Biochemist: How does a small protein grip a site made largely of β-strands, where backbone groups need hydrogen-bond partners and nonpolar side chains need cover from water? The target is a secretion system C-terminal sorting domain-containing protein from a Chitinophagaceae bacterium, and the minibinder has 82 residues.

Target: MVQWQVANETNVARYDVEKSSNGTQFERIGVVTAKQANNYQLADRKLLLGKNYYRIKAVDNDGKTTYSSIVLLEQNIVATLTVNAIPNPVHSELKIQATNLTAGNYSLRIIQANGSIVKEQRFSSNNALTSVTVPMVSFATGTYTIVITNAKGENLYSTQIQKL

Starting binder: SPPRRNFRWAPVHRYRYILEFDGRTLELPLTVLAFDPADADRAALERAREVAREVAREYGVESVRVRLEGADPPQPARPVPQ

Structure prediction before any mutation:
């Protein structure tokens, strides 16, 4: 939704709401009759993902036109790597759930406070929800660092968990 | 002096929506220009639901859950430089 105000509506017949994906080629997406109301709005039901440039064209009764400034609204969908290590604190079983992990091979490491790696587990992903379960019942109470690395050894995720 | 035509865009409201389906999450940043925060909230949710329906069709799933993660304080609209 876009809302605007106009301070002087003398001789305005209508407002044309114009939209562009590139900031230079505009098309009219709606028309609002001038009602001397000072405040106007349009709901853009065809809002594009990406860049949406808007301007208002005031059309006077004699056909003269006046433009507003251009405003940019962006709407993007972002697929991001999301990793959850649950539960925290953990007693018996740690579940690592990863979404949007690129297809390939990975390593999960569990590291104690002194820096020792106490578990290393390889797993693969098909770019879908990936779930890895780690039994923790034999691990001593304390803080552990969970690290996921890709096949190149790059750190993709790191968090701390508490073992009860 | 002659009358002049002054346009003023409403403040920009930025929302961070999360779309969830089949263990996947997508982040959906949305912006709305509104003077009334209640209008902004309603418009952002409506748009998030529209995007969720499009995502459901694209991924071939029955439904996509929509959750608001956060919103920024409203800010004055800034014109695009010419």

Structural biologist: The starting model pairs binder strands with the target's backbone around Q3 to A7 and at V78, and sets aromatic side chains against nonpolar patches. All structures and changes in binding here are computed, with no measurement to confirm them.

Biochemist: The first round makes R47Q in the binder's helix. What happens?

Structural biologist: Predicted affinity is much higher. Like arginine, glutamine rests against target L47 and hydrogen-bonds to target Q75, though it drops the bond to that leucine's backbone. Elsewhere, binder R24 gains a bond to the backbone of target N127. A shorter, neutral side chain may fit more easily, but these contacts hardly explain so large a gain. R47Q enters the parent sequence, the running best against which each round is compared.

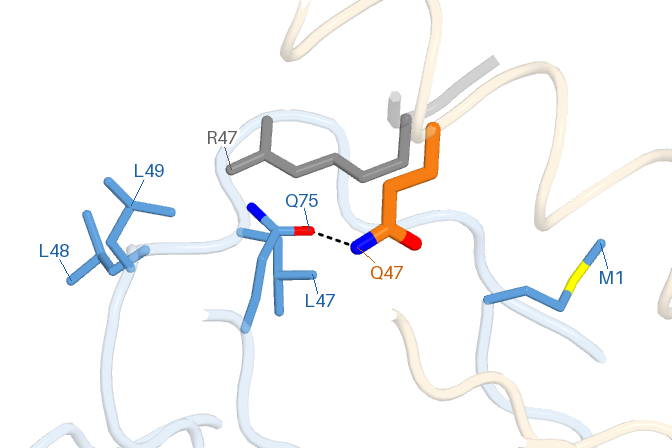
Binder R47Q near target M1, L47 and Q75, with the old side chain gray, the new one orange and target residues blue. Here and below, any dashes link polar atoms that lie close in one sampled model; the discussion ignores those that don't recur across predictions.

Biochemist: What about T31Q, in the binder's third strand?

Structural biologist: Computed binding goes up. Glutamine retains threonine's contact with target L73 and adds a hydrogen bond to the backbone of target E74, plausibly through its longer reach. Binder R24 also meets target T99. The substitution is carried forward.

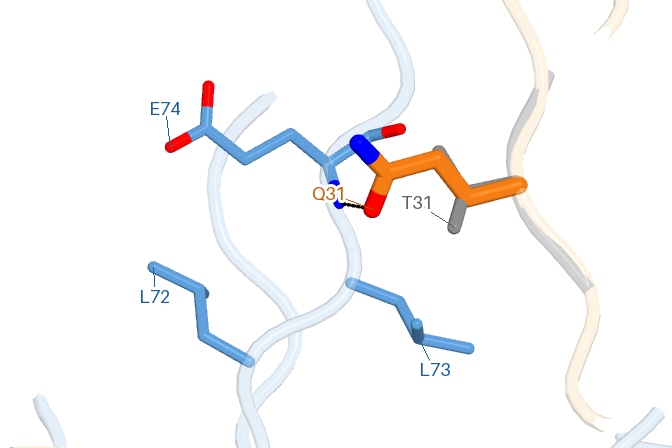
Binder T31Q beside target L72, L73 and E74.

Biochemist: And D36Y, in a loop?

Structural biologist: Predicted binding is essentially unchanged. Neither aspartate nor tyrosine makes lasting contact with the target, so the ring has nothing to bury against. Binder P29 picks up target N76 while binder R24 leaves target T99. The parent sequence keeps D36.

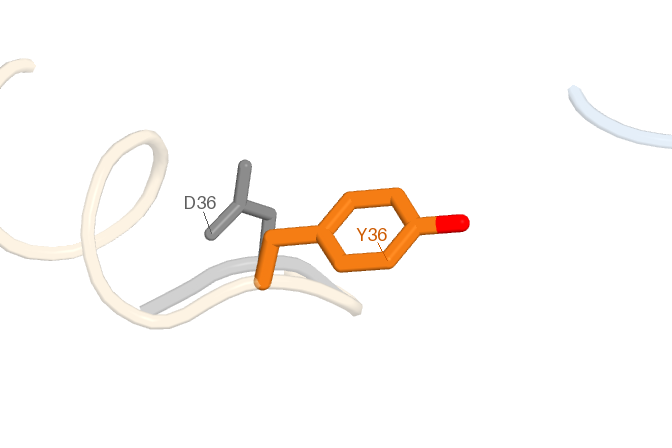
Binder D36Y, with no target residue close enough to draw.

Biochemist: How do A10L, Q31N and A34V fare together?

Structural biologist: Computed binding goes down sharply, and the binder can no longer be placed with confidence, so the new contacts are unknown. In the parent sequence, loop residue A10 pairs its backbone with target Q3, and loop residue A34 grazes target M1 and Q3. Larger side chains could crowd that region, and asparagine might fall short of target E74, but no single cause can be picked out. All three are discarded.

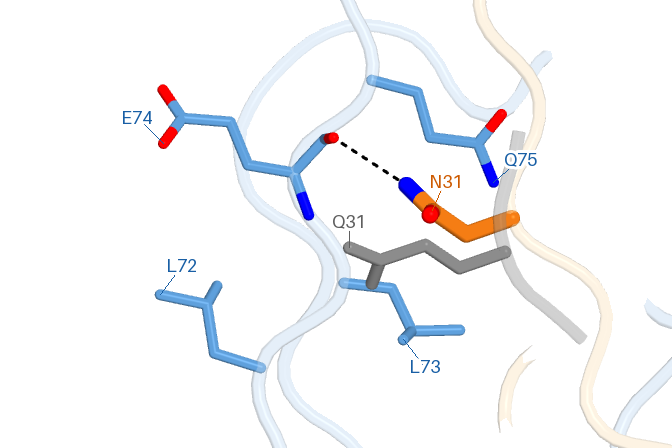
Binder Q31N with target L72, L73, E74 and Q75.

Biochemist: Next come F7L in the first strand, L26K in the third and A43S in the helix.

Structural biologist: Predicted affinity is lower. Leucine at 7 still touches target V6, Y15, I56 and S68, but loses the ring's contacts with A58, T66 and Y67. Lysine at 26 keeps target I77 and loses A79, while serine at 43 meets target M1 as alanine does. Binder W9 also loses its bond to the side chain of target S69, and binder R5 and L28 slip from target T66 and Q75. Poorer nonpolar coverage is a likely reason, although the effects cannot be separated. None is kept.

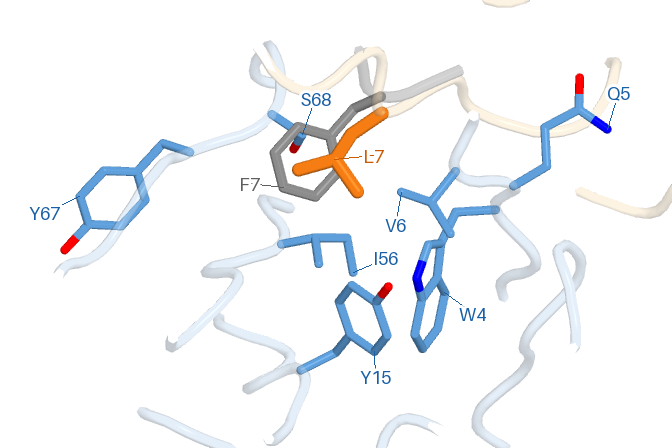
Binder F7L among target V6, Y15, I56, Y67 and S68.

Biochemist: What of N6A in the first strand, with T25F and P29Y in the third?

Structural biologist: Predicted binding is improved. Binder positions 6 and 25 keep their backbone bonds to target A7 and N100, respectively. Proline at 29 only skims the target, whereas tyrosine pairs its backbone with target N76 and lies against V78. Proline lacks an amide hydrogen, so replacing it could extend the strand pairing, though the credit belongs to the group. Binder R5 now touches target V6 and trades packing for a hydrogen bond at T66, and binder Q31 settles against target E74. All three join the parent sequence.

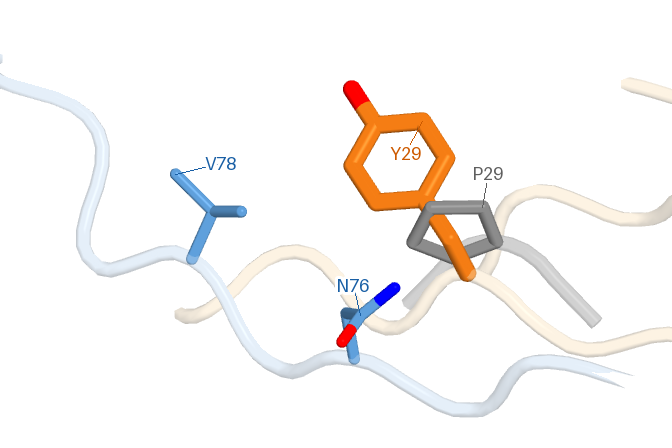
Binder P29Y beside target N76 and V78.

Biochemist: What does V32L do in the third strand?

Structural biologist: It leaves predicted affinity about the same. Both side chains merely brush target M1 and L73, so the extra carbon apparently buries little. Valine stays.

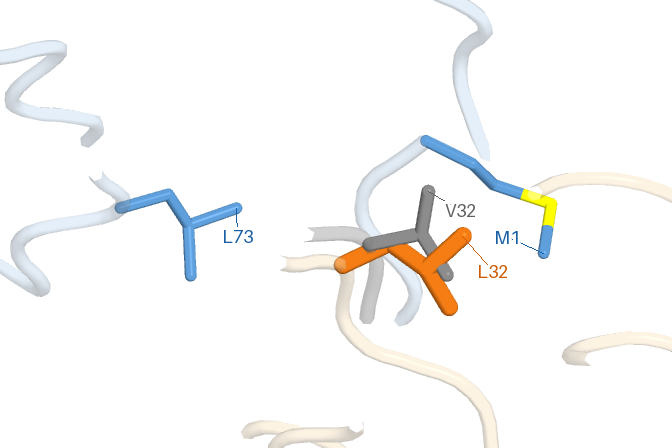
Binder V32L near target M1 and L73.

Biochemist: And E54F, on the helix?

Structural biologist: Computed binding holds level. Glutamate has no persistent partner, and phenylalanine only grazes target L49, probably too lightly to matter. Binder Q47 gains a bond to the backbone of target M1, while binder Q82 loses target I70. The substitution is not adopted.

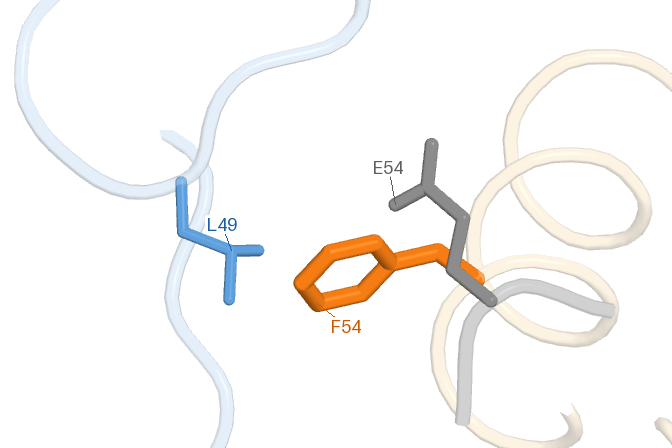
Binder E54F near target L49.

Biochemist: Back in the third strand, what about E27T?

Structural biologist: Predicted binding is effectively unchanged. Either residue pairs with target V78 through the backbone, which needs no particular side chain. E27 remains.

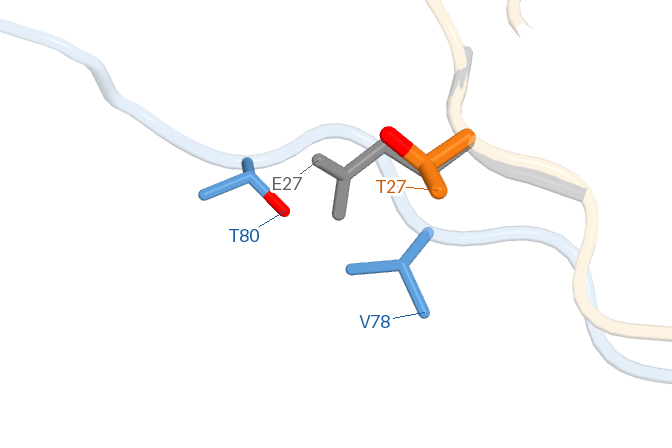
Binder E27T beside target V78 and T80.

Biochemist: What follows from Q75E, in a binder loop?

Structural biologist: Predicted affinity is no different to speak of. Neither the amide nor the acid engages the target, so the new charge has no partner there. Binder Q82 loses target I70, and the parent sequence stands.

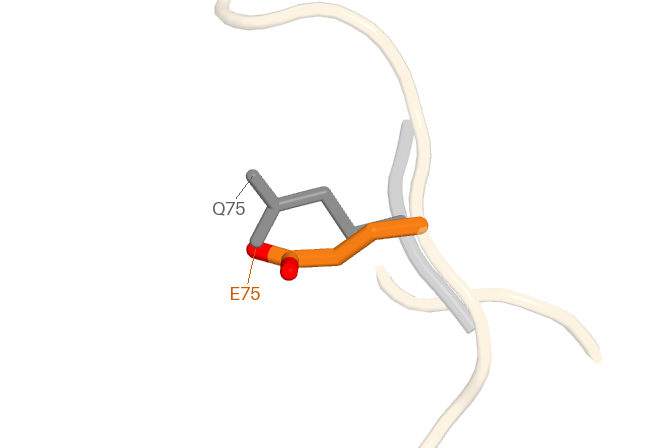
Binder Q75E, with no target residue within drawing range.

Biochemist: And P37D, in the helix?

Structural biologist: Computed binding stays about where it is. Proline and aspartate both remain clear of the target, and proline is retained.

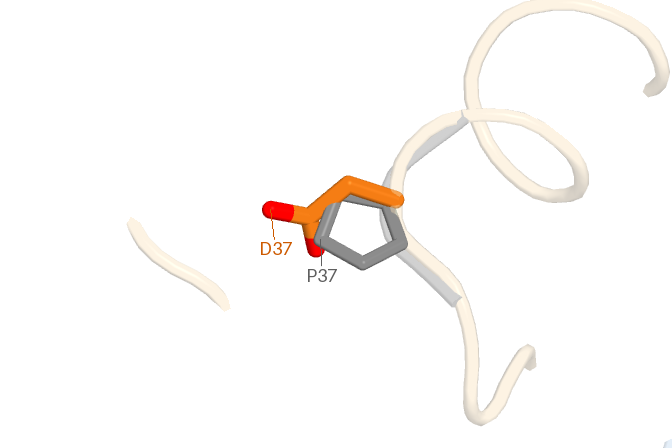
Binder P37D, with no target residue near enough to show.

Biochemist: How about L28I, in the third strand?

Structural biologist: Predicted binding is about unchanged. Leucine leans on target Q75 and isoleucine on target I77 instead, while binder Q82 loses target I70. This looks like an even exchange, and leucine stays.

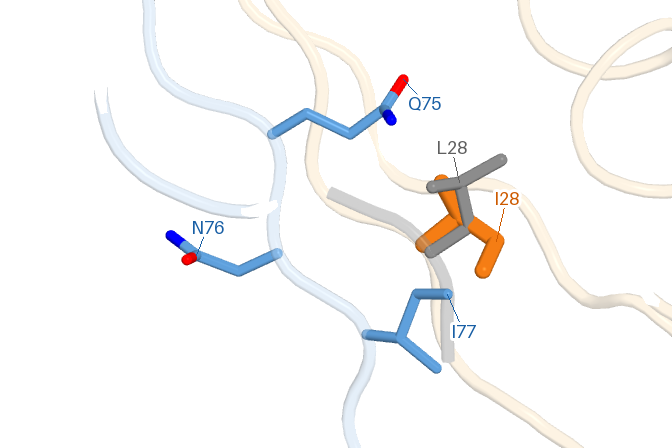
Binder L28I with target Q75, N76 and I77.

Biochemist: What if V32L, P37D and Q75E are combined?

Structural biologist: Predicted affinity is much the same. Binder position 32 remains marginal, and the other two stay off the target. Binder Q31 gains backbone pairing with target E74, while binder R4 loses its bond to target N8. The set is not kept.

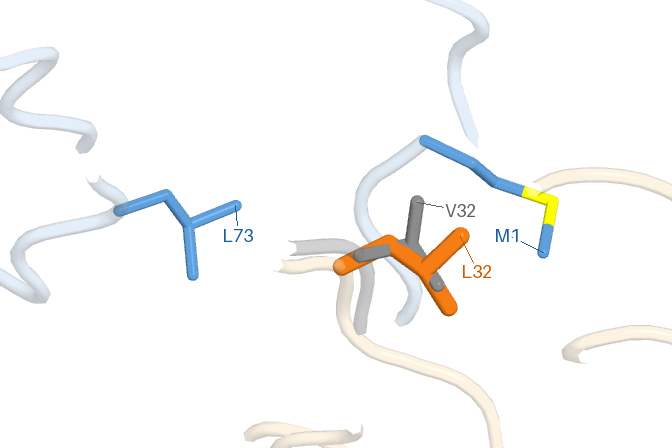
Binder V32L, from the combination with P37D and Q75E, near target M1 and L73.

Biochemist: And V32L and Q75E with the loop substitution E62R?

Structural biologist: Computed binding shows no real change. Leucine again skims target M1 and L73, and neither binder position 62 nor 75 finds a partner, even with the charge at 62 reversed. Binder Q31 again pairs with the backbone of target E74, so that bond appears insufficient for a gain. The parent sequence stands.

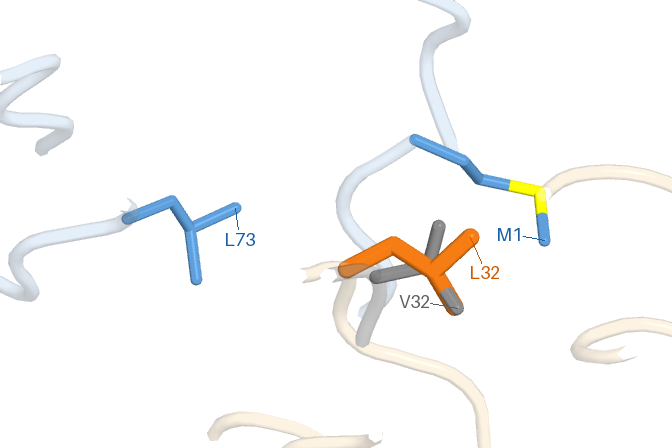
Binder V32L, from the combination with E62R and Q75E, near target M1 and L73.

Biochemist: What does V32I give?

Structural biologist: Predicted binding is again about unchanged. Isoleucine keeps valine's faint touch on target M1 and loses that on L73. The position seems too peripheral to distinguish these similar side chains, so valine stays.

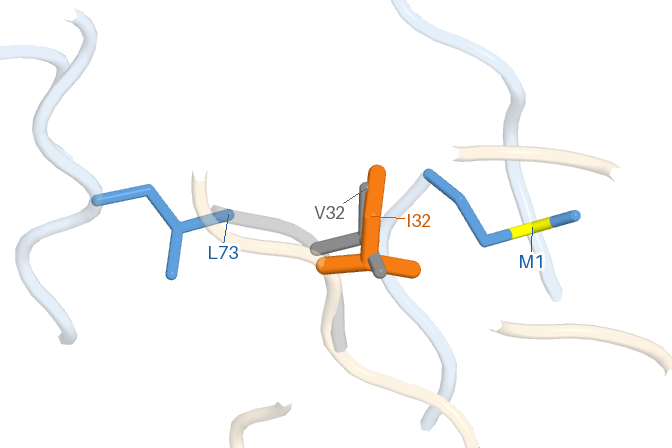
Binder V32I near target M1 and L73.

Biochemist: How do R8H in the first strand, Q31L in the third and E50Q in the helix turn out?

Structural biologist: Predicted affinity is about level. Histidine preserves the backbone pairing with target Q5. Leucine still lies against target L73 and E74, losing glutamine's bond to E74 while its own backbone bonds to target Q75. Glutamine at 50 turns a glancing contact with target R45 into packing and a hydrogen bond to its backbone, and binder Q47 bonds to the backbone of target M1. Gains and losses may cancel, and none of the three is carried forward.

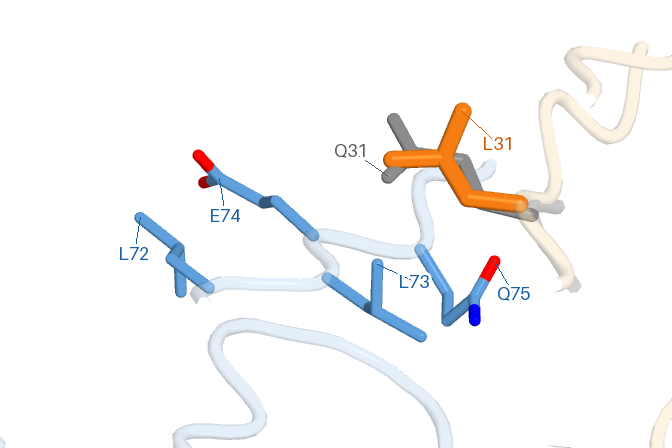
Binder Q31L with target L72, L73, E74 and Q75.

Biochemist: Which design is best overall?

Structural biologist: The one carrying N6A, T25F, P29Y, T31Q and R47Q. Its predicted affinity is much higher than the starting binder's, and its interface is modelled with confidence.

Final binder: SPPRRAFRWAPVHRYRYILEFDGRFLELYLQVLAFDPADADRAALEQAREVAREVAREYGVESVRVRLEGADPPQPARPVPQ

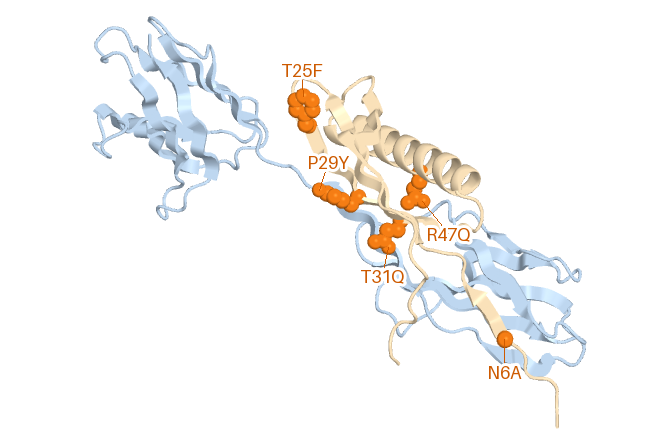
The final complex, with the target pale blue, the binder pale orange and side chains that differ from the start as orange spheres.

Biochemist: So what does this target want from a binder?

Structural biologist: The predictions favor extended backbone pairing, from binder positions 6, 8 and 10 to target A7, Q5 and Q3, and from 27 and 29 to target V78 and N76. Position 29 suits a residue with a free amide hydrogen, such as tyrosine.

Around that pairing, the models place large nonpolar side chains: binder F7 against target Y15, I56 and Y67, W9 against W4, Y54 and V71, and L26 against I77 and A79. Binder L33, F35 and V80 add cover, and R5 forms a salt bridge with target D60, though none of these four is varied, nor is W9. Glutamine is favored over arginine at binder 47 and over threonine at 31, where leucine is also tolerated alongside other substitutions.

The predictions argue against shrinking F7 while making 26 and 43 polar, and against enlarging 10 and 34 while shortening 31, with both warnings applying to the combinations. They show no benefit from the bulk or charge changes tried at binder positions 32, 36, 37, 54, 62 and 75, which touch the target faintly or not at all.